This site on the bacterial toxin HipA poses a problem of mixed chemistry. Its helices and loops place acidic and basic side chains beside exposed backbone and small nonpolar patches, so a nanobody must cover the nonpolar surface while finding partners for the polar groups it buries. All structures and binding effects described here are predicted by computation, not measured in a laboratory.

HipA target sequence: MVVNALAVGCGLNVAATQARKFASDHHCFMVRRFDRTDAGQRLHFASAMTLTRHQDGDDYSTGVSYLELAEVLIRNGAQTKADLQELWSRIVFNILVFNSDDHLRNHGFILVPGKGWRLSEAYDINPVPRADGLKLNITEADNALDMELAREVAEYFRLKLTDADEIIASFRGIVSQWRTIADSLTLPYREQEQMAEAFRCAM

Starting nanobody sequence: QLQLVESGGGLVQAGGSMRLSCAASGSIRIRKNGWHRQAPGKQRELVAAIWFDNTYYDDSVKGRFTISRDNTKNTVYLQMNSLKVEDTAVYYCARLDSLYSKVADYWGQGTQVTVSS

In silico complex, binder last:
């Protein structure tokens, strides 16, 4: 919840959560499905594993990178520039919150008929505070949790370096206020202390 | 807290033009901004969105509407040309989470646009 609220505050396109009442007094907490229309029609979703032809478990150690996700958008994207900039912004956020367990299965695409693939909403954002690196390389071969690597590739994701630095500064400012978000969500102090290390790069 | 203040709505004849403005209380430079509309008896729909130099337009307004912004005034604009009766709706300025999604983090109060035949 805290990390999803931070991602929303950063302006990232994240999967929404919602509560829904079923059949009179029946209450369920549900995540809104992003692979269906509001009328229930199936959207054409494909995982990044499918579109990059990788298997679950393929990661930085077998050469898998965020650049391969970028290549899907470059070759077949319906909104290539915007989605590249969104994907790069997610890399920045992952570094700042130590979402280091960001596997290929956490990325997906939605087909826009006649136009190509869009980057799906971000889902499954989970900090792993003591990891040494990301599950995907930022460059061709480097998976370090290092903002300078993100800056190095920013223009490949069609961001001017000045715009990239403004995004980094903005996200850093928002993530650094994570305790304010945690307090507003009524998260107990003990639970806040358990997650505090994940935000050290924003501090 | 972010405030979005719309202006520029009103009555216009079909074929005419109108410009809506949305003044934001904070910086818009790196944010996703847009316009939604809600016609009588219909659901609210995304009309146009802007993020950096990326724009999105609903197919019903493409070629007729132009979204733009002035970062120094923290203002987002919607220029509406060749207006049709079916463009009649309440138009809402919004801070968006995506150029593609109908979800907005903040809404303005809305401004009525009425296109008469």
């Amino acid at each position: 919840m805290v990390v999803n609220a931070l991602a929303v505050g950063c302006g990232l396109n994240v999967a929404a959560t919602q509560a829904r009442k079923f059949a009179s007094d029946h209450h369920c907490f549900m995540v809104r499905r992003f692979d269906r229309t509001d009328a229930g029609q199936r959207l054409h979703f494909a995982s990044a594993m499918t579109l990059t032809r990788h298997q679950d478990g393929d990661d930085y150690s077998t050469g898998v990178s965020y650049l391969e996700l970028a290549e899907v958008l470059i070759r077949n994207g319906a909104q290539t520039k915007a989605d590249l900039q969104e994907l790069w912004s997610r890399i920045v956020f992952n570094i700042l919150v130590f979402n280091s367990d960001d596997h290929l299965r956490n990325h997906g695409f939605i087909l826009v008929p006649g136009k190509g693939w869009r980057l799906s909403e971000a889902y499954d954002i989970n900090p792993v505070p003591r990891a040494d690196g990301l599950k995907l390389n930022i460059t061709e071969a480097d998976n370090a949790l290092d903002m300078e690597l993100a800056r190095e590739v920013a223009e490949y994701f069609r961001l001017k370096l000045t715009d990239a630095d403004e995004i980094i500064a903005s996200f850093r400012g928002i993530v650094s206020q994570w305790r304010t978000i945690a307090d507003s969500l009524t998260l107990p102090y003990r639970e806040q202390e358990q997650m505090a290390e994940a935000f050290r790069c924003a501090m | 807290q972010l405030q979005l203040v719309e202006s520029g709505g009103g009555l216009v004849q079909a074929g005419g033009s109108m410009r809506l403005s949305c003044a934001a209380s904070g910086s818009i430079r790196i944010r996703k901004n847009g316009w939604h509309r809600q016609a009588p008896g219909k659901q609210r729909e995304l009309v146009a969105a802007i993020w950096f130099d990326n724009t999105y337009y609903d197919d019903s307004v493409k070629g007729r509407f132009t979204i733009s912004r002035d970062n120094t005034k923290n203002t987002v604009y919607l220029q509406m040309n060749s207006l049709k009766v079916e463009d009649t709706a309440v138009y809402y300025c919004a801070r968006l989470d995506s150029l593609y999604s109908k979800v907005a983090d903040y809404w303005g109060q809305g401004t009525q646009v009425t296109v008469s035949s």

Residues are numbered sequentially along each chain, not by an antibody scheme. Each round is compared with the working design, the best variant up to that point.

## Round 1: Trp51→Arg

Binder Trp51, in CDR2, lies against target Gln85 and Glu86. The model predicts impaired binding for Trp51→Arg, so tryptophan stays. The variant cannot be placed reliably on HipA. Although arginine could in principle pair with Glu86, this helix probably suits a broad ring better than a flexible, charged chain.

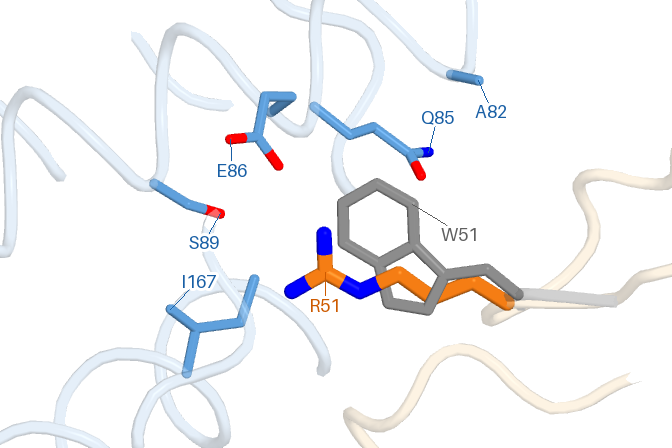
Trp51→Arg near target Gln85 and Glu86, with the old side chain gray, the new one orange and target residues blue. The close-ups each come from a single predicted structure, whose polar contacts are dashed; some don't hold up in repeat predictions, and the text doesn't count them.

## Round 2: Phe52→Leu

Phe52, also in CDR2, touches target Leu159, Asp163 and Ile167. Swapping in leucine is expected to make a stronger binder, and the change enters the working design. Leu52 rests against target Gln85 and Asp163, while binder Arg29 loses its packing against target Glu166. Leucine may fit between the two helices more easily than a rigid ring.

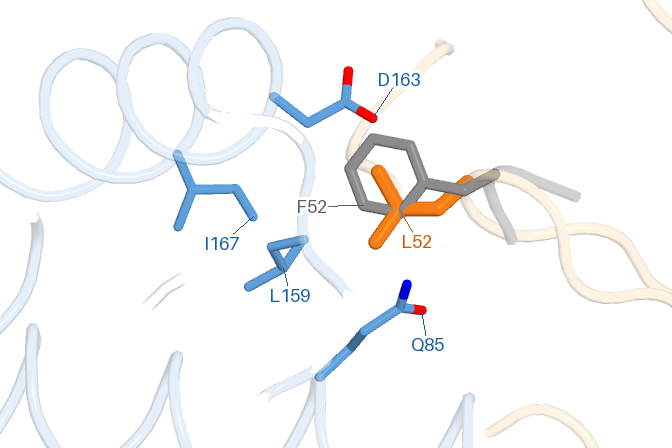
Phe52→Leu among target Gln85, Leu159, Asp163 and Ile167.

## Round 3: Ile30→Tyr

In CDR1, Ile30 sits against target Glu166 and Ile167. The Ile30→Tyr variant is predicted to bind far worse and is set aside. No dependable binding arrangement emerges, possibly because the long phenolic side chain cannot fit where the compact isoleucine does.

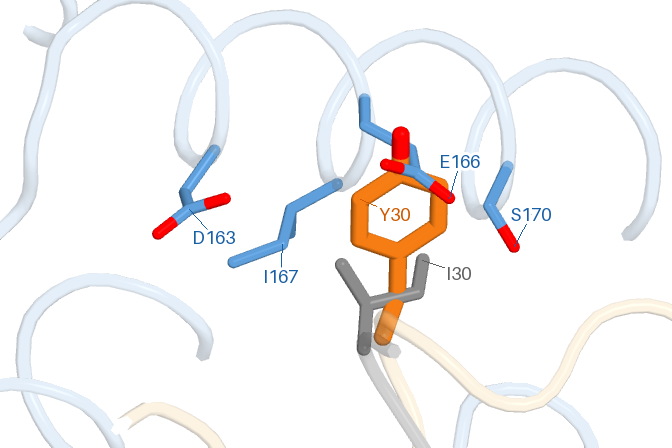
Ile30→Tyr laid onto the earlier pose, beside target Asp163, Glu166, Ile167 and Ser170.

## Round 4: Asn54→Thr

Asn54 of CDR2 touches target Ala82 and forms hydrogen bonds with its backbone and with target Gln85. Modelling Asn54→Thr gives sharply impaired binding, so asparagine remains. The variant's position on HipA is uncertain. Threonine is also polar, but its shorter, branched side chain probably cannot reproduce the amide's bonds.

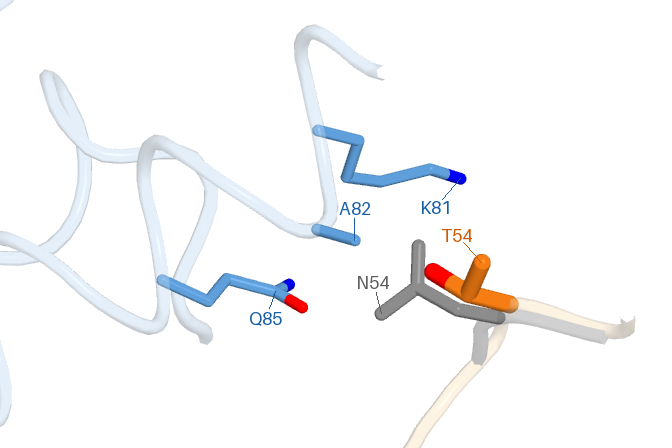
Asn54→Thr laid onto the earlier pose, beside target Lys81, Ala82 and Gln85.

## Round 5: Tyr100→His

Tyr100, in CDR3, leans on target Gln79 and Arg118 and hydrogen-bonds to Gln79. Histidine here is expected to make a weaker binder and is not kept. His100 still touches Gln79 and now hydrogen-bonds to Arg118. Elsewhere, binder Arg31 gains a hydrogen bond to the target Cys10 backbone, and binder Ser27 loses one to target Glu166. The new bonds may not repay the packing lost with the smaller ring.

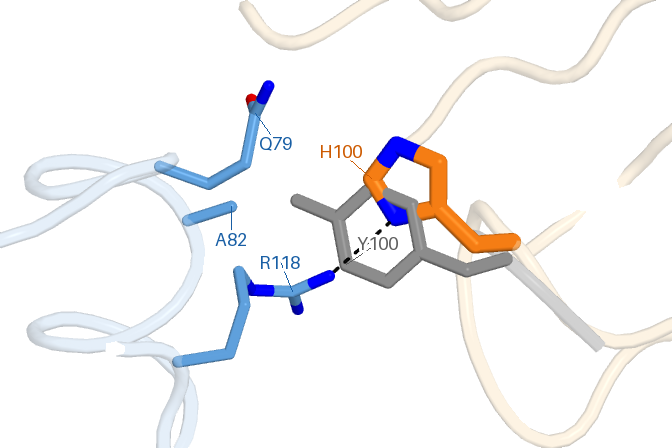
Tyr100→His near target Gln79, Ala82 and Arg118.

## Round 6: Asp97→Arg

Asp97 of CDR3 only grazes target Gly11, Leu12 and Asn13. The Asp97→Arg variant is computed to bind better and becomes the working design. Arg97 reaches target Val8 and Asn13 and hydrogen-bonds to the backbone of target Val14. The gain could come from these contacts or from removing a carboxylate that has no partner on the target.

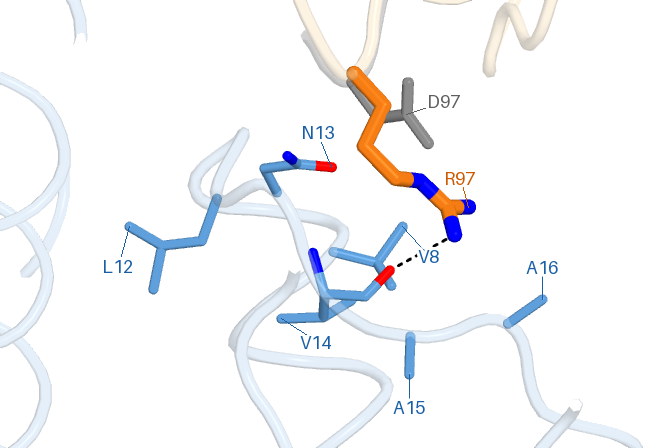
Asp97→Arg near target Val8, Leu12, Asn13 and Val14.

## Round 7: Lys32→Val

Lys32, in CDR1, forms a salt bridge with target Glu86 and a hydrogen bond to the target Gly11 backbone. The prediction for Lys32→Val is greatly impaired binding, and lysine is retained. Val32 makes no lasting contact, and binder Arg97 lets go of target Asn13, although binder Arg29 settles against target Glu166. The likely cause is that valine has neither the reach nor the charge to link the target's loop and helix.

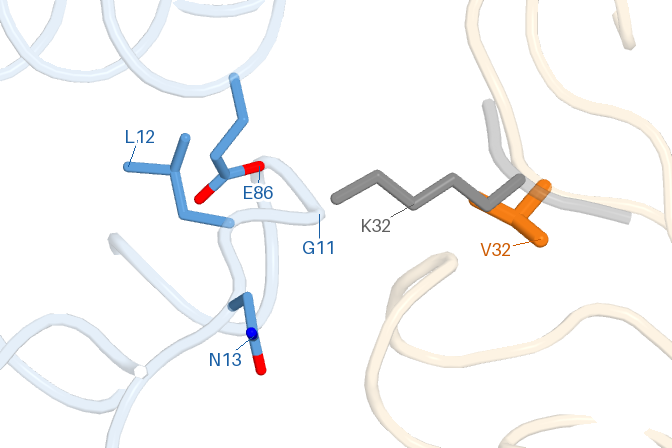
Lys32→Val near target Gly11, Leu12, Asn13 and Glu86.

## Round 8: Asn54→Asp

In the working design, Asn54 touches target Ala82 and hydrogen-bonds to target Gln85. Swapping in aspartate is expected to leave a much weaker binder, and the change is dropped. The model finds no convincing pose. Aspartate has nearly the same shape, which suggests that the position needs a hydrogen-bond donor, tolerates negative charge poorly, or both.

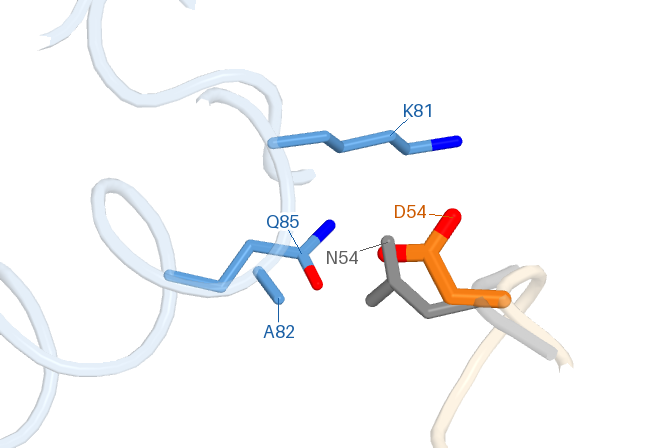
Asn54→Asp near target Lys81, Ala82 and Gln85.

## Round 9: Arg31→Phe

Arg31 of CDR1 donates a hydrogen bond to the backbone of target Gly9. The Arg31→Phe variant is predicted to bind better and is carried forward. Phe31 gives up that bond and lies over target Cys10 and Gly11. These small residues plausibly leave an open surface that a flat ring can cover without the cost of stripping water from a charge.

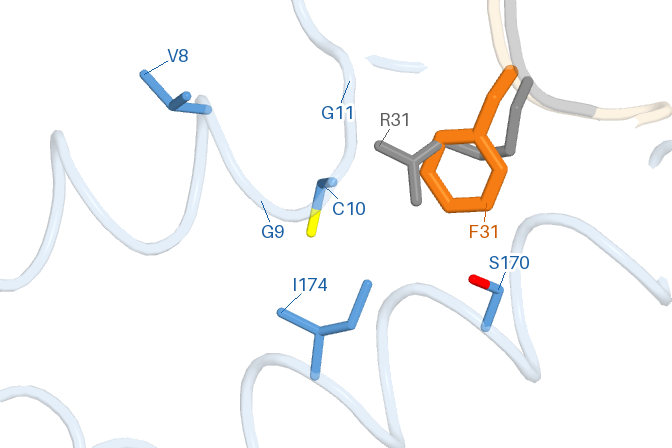
Arg31→Phe near target Gly9, Cys10, Gly11, Ser170 and Ile174.

## Round 10: Ser98→His

Ser98, in CDR3, rests against target Asn13. The model reports impaired binding for Ser98→His, so serine stays. His98 keeps that contact, touches target Glu86 and hydrogen-bonds to target Asp83. These added contacts do not explain the decline.

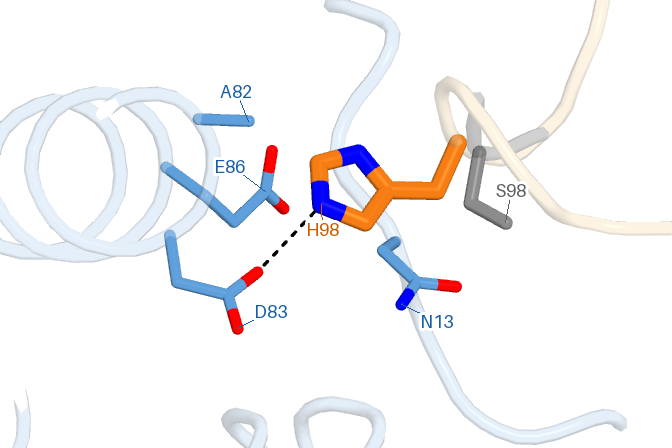
Ser98→His near target Asn13, Ala82, Asp83 and Glu86.

## Round 11: Arg29→Thr

Arg29 of CDR1 forms a salt bridge with target Asp163, despite the nearby positive charge of target Lys160. Threonine in its place is expected to make a far weaker binder and is not adopted. The nanobody docks differently, with Thr29 hydrogen-bonding to target Arg75. The salt bridge apparently helps set the orientation and outweighs any repulsion from Lys160.

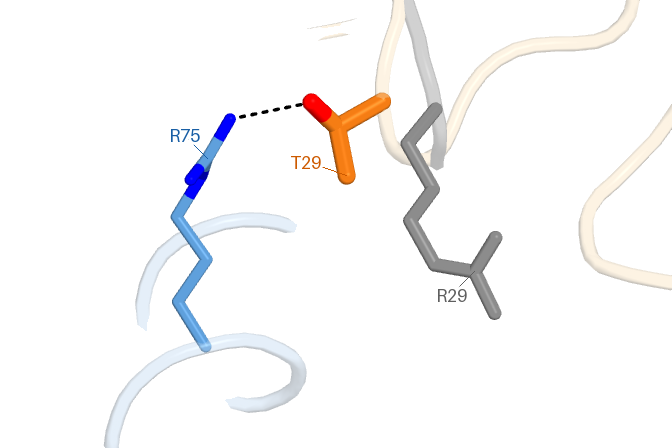
Arg29→Thr near target Arg75, with the old binder laid onto the new pose.

## Round 12: Leu52→Thr

Binder Leu52 fills the space between target Gln85 and Asp163. The Leu52→Thr variant is computed to bind much worse, so leucine remains. Thr52 trades that packing for a hydrogen bond to Gln85. Binder Asp53 loses its packing and backbone hydrogen bond with target Lys81, while binder Asn54 and Arg29 gain contact with target Lys81 and Glu166, respectively. Together with the phenylalanine result, this suggests a preference for a medium-sized nonpolar side chain.

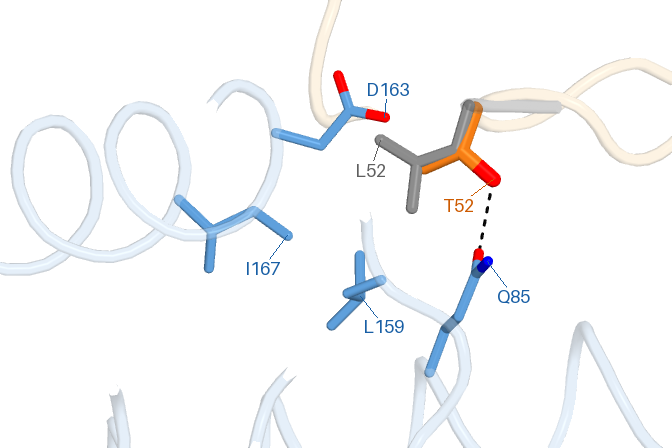
Leu52→Thr among target Gln85, Leu159, Asp163 and Ile167.

## Round 13: Asn54→Gly

Asn54→Gly removes the binder side chain that meets target Ala82 and Gln85. Predicted binding is severely impaired, and the working design is unchanged. Gly54 holds no stable contact, binder Trp51 comes away from target Gln85 and Glu86, and binder Lys32 loses its bond to target Gly11. Binder Arg29 gains contact with target Glu166, and binder Ile30 with target Ser170 and Phe171. Since threonine and aspartate also fare badly, the neutral amide probably helps seat CDR2.

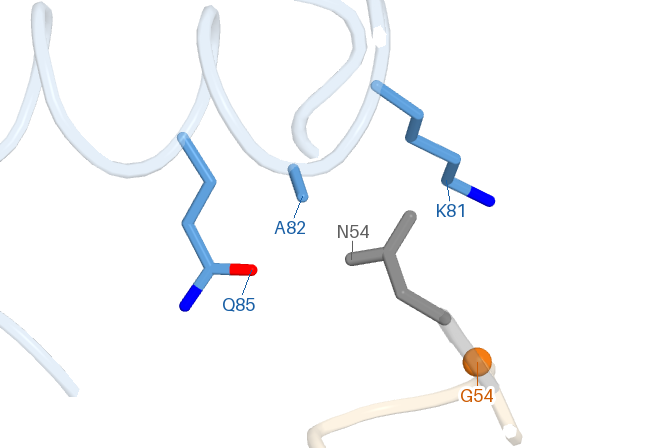
Asn54→Gly near target Lys81, Ala82 and Gln85.

## Round 14: Arg97→Gly

Binder Arg97 touches target Asn13 and hydrogen-bonds to the target Val14 backbone. Swapping in glycine is expected to leave about as good a binder, and the working design keeps arginine. Gly97 forms a backbone-to-backbone hydrogen bond with Asn13, and binder Asp105 now touches target Val8. The gain in round 6 may therefore owe more to removing aspartate than to adding arginine.

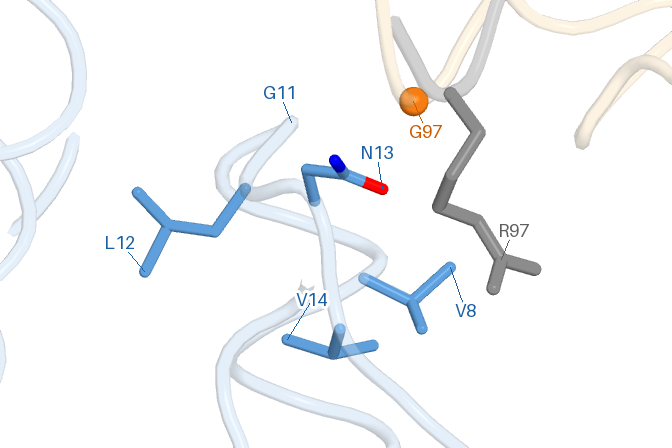
Arg97→Gly near target Val8, Asn13 and Val14.

## Round 15: Asp53→Ser

Asp53 of CDR2 engages target Lys81 through packing, a salt bridge and a backbone hydrogen bond, and also hydrogen-bonds to target Gln85. The Asp53→Ser variant is predicted to bind worse and is discarded. Ser53 makes only a hydrogen bond to Lys81, while binder Asp105 gains contact with target Val8. Losing the charge pair is the likely cost.

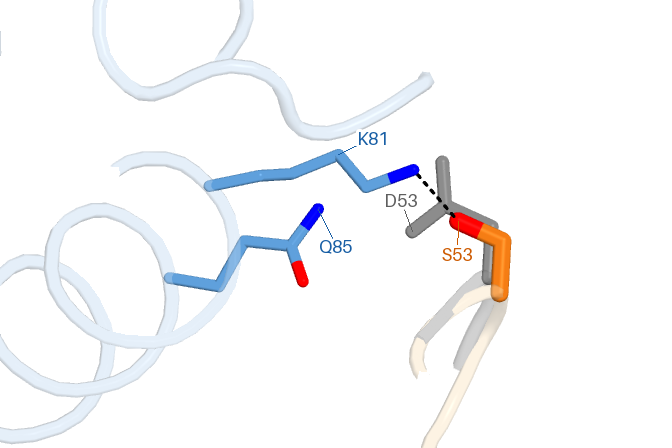
Asp53→Ser near target Lys81 and Gln85.

## The final design and the site's preferences

The best design of the series carries Arg31→Phe + Phe52→Leu + Asp97→Arg. It is predicted to bind far better than the starting nanobody, and its interface is modelled with confidence.

Final nanobody sequence: QLQLVESGGGLVQAGGSMRLSCAASGSIRIFKNGWHRQAPGKQRELVAAIWLDNTYYDDSVKGRFTISRDNTKNTVYLQMNSLKVEDTAVYYCARLRSLYSKVADYWGQGTQVTVSS

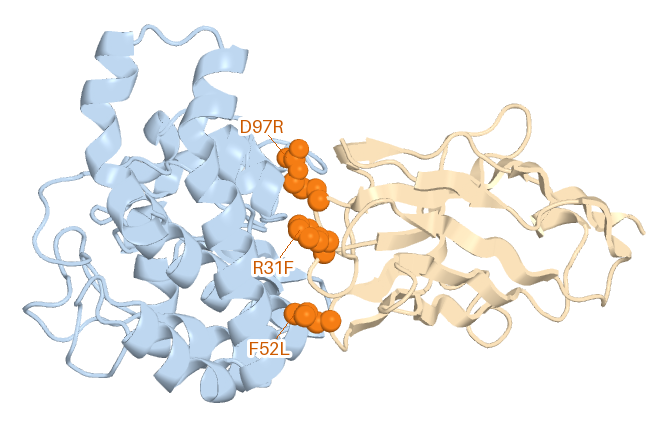
The final complex, with HipA pale blue, the nanobody pale orange and the side chains that differ from the start as orange spheres.

The predictions favor an interface carried mainly by CDR1 and CDR2, with matched charges: binder Arg29, Lys32 and Asp53 pair with target Asp163, Glu86 and Lys81, respectively. Binder position 54 does best with asparagine's neutral amide against target Ala82 and Gln85. Around these polar anchors, the preferred binder side chains are a compact nonpolar one at 30, aromatic rings at 31 and 51, and a mid-sized aliphatic one at 52. In CDR3, serine at 98 and tyrosine at 100 both outrank histidine, while 97 accepts arginine or glycine.

The predictions disfavor breaking the salt bridges, replacing the binder's Asn54, and giving the binder a bulky ring at 30, arginine at 51, a small polar residue at 52 or aspartate at 97. Fit appears to matter more here than simply adding hydrogen bonds.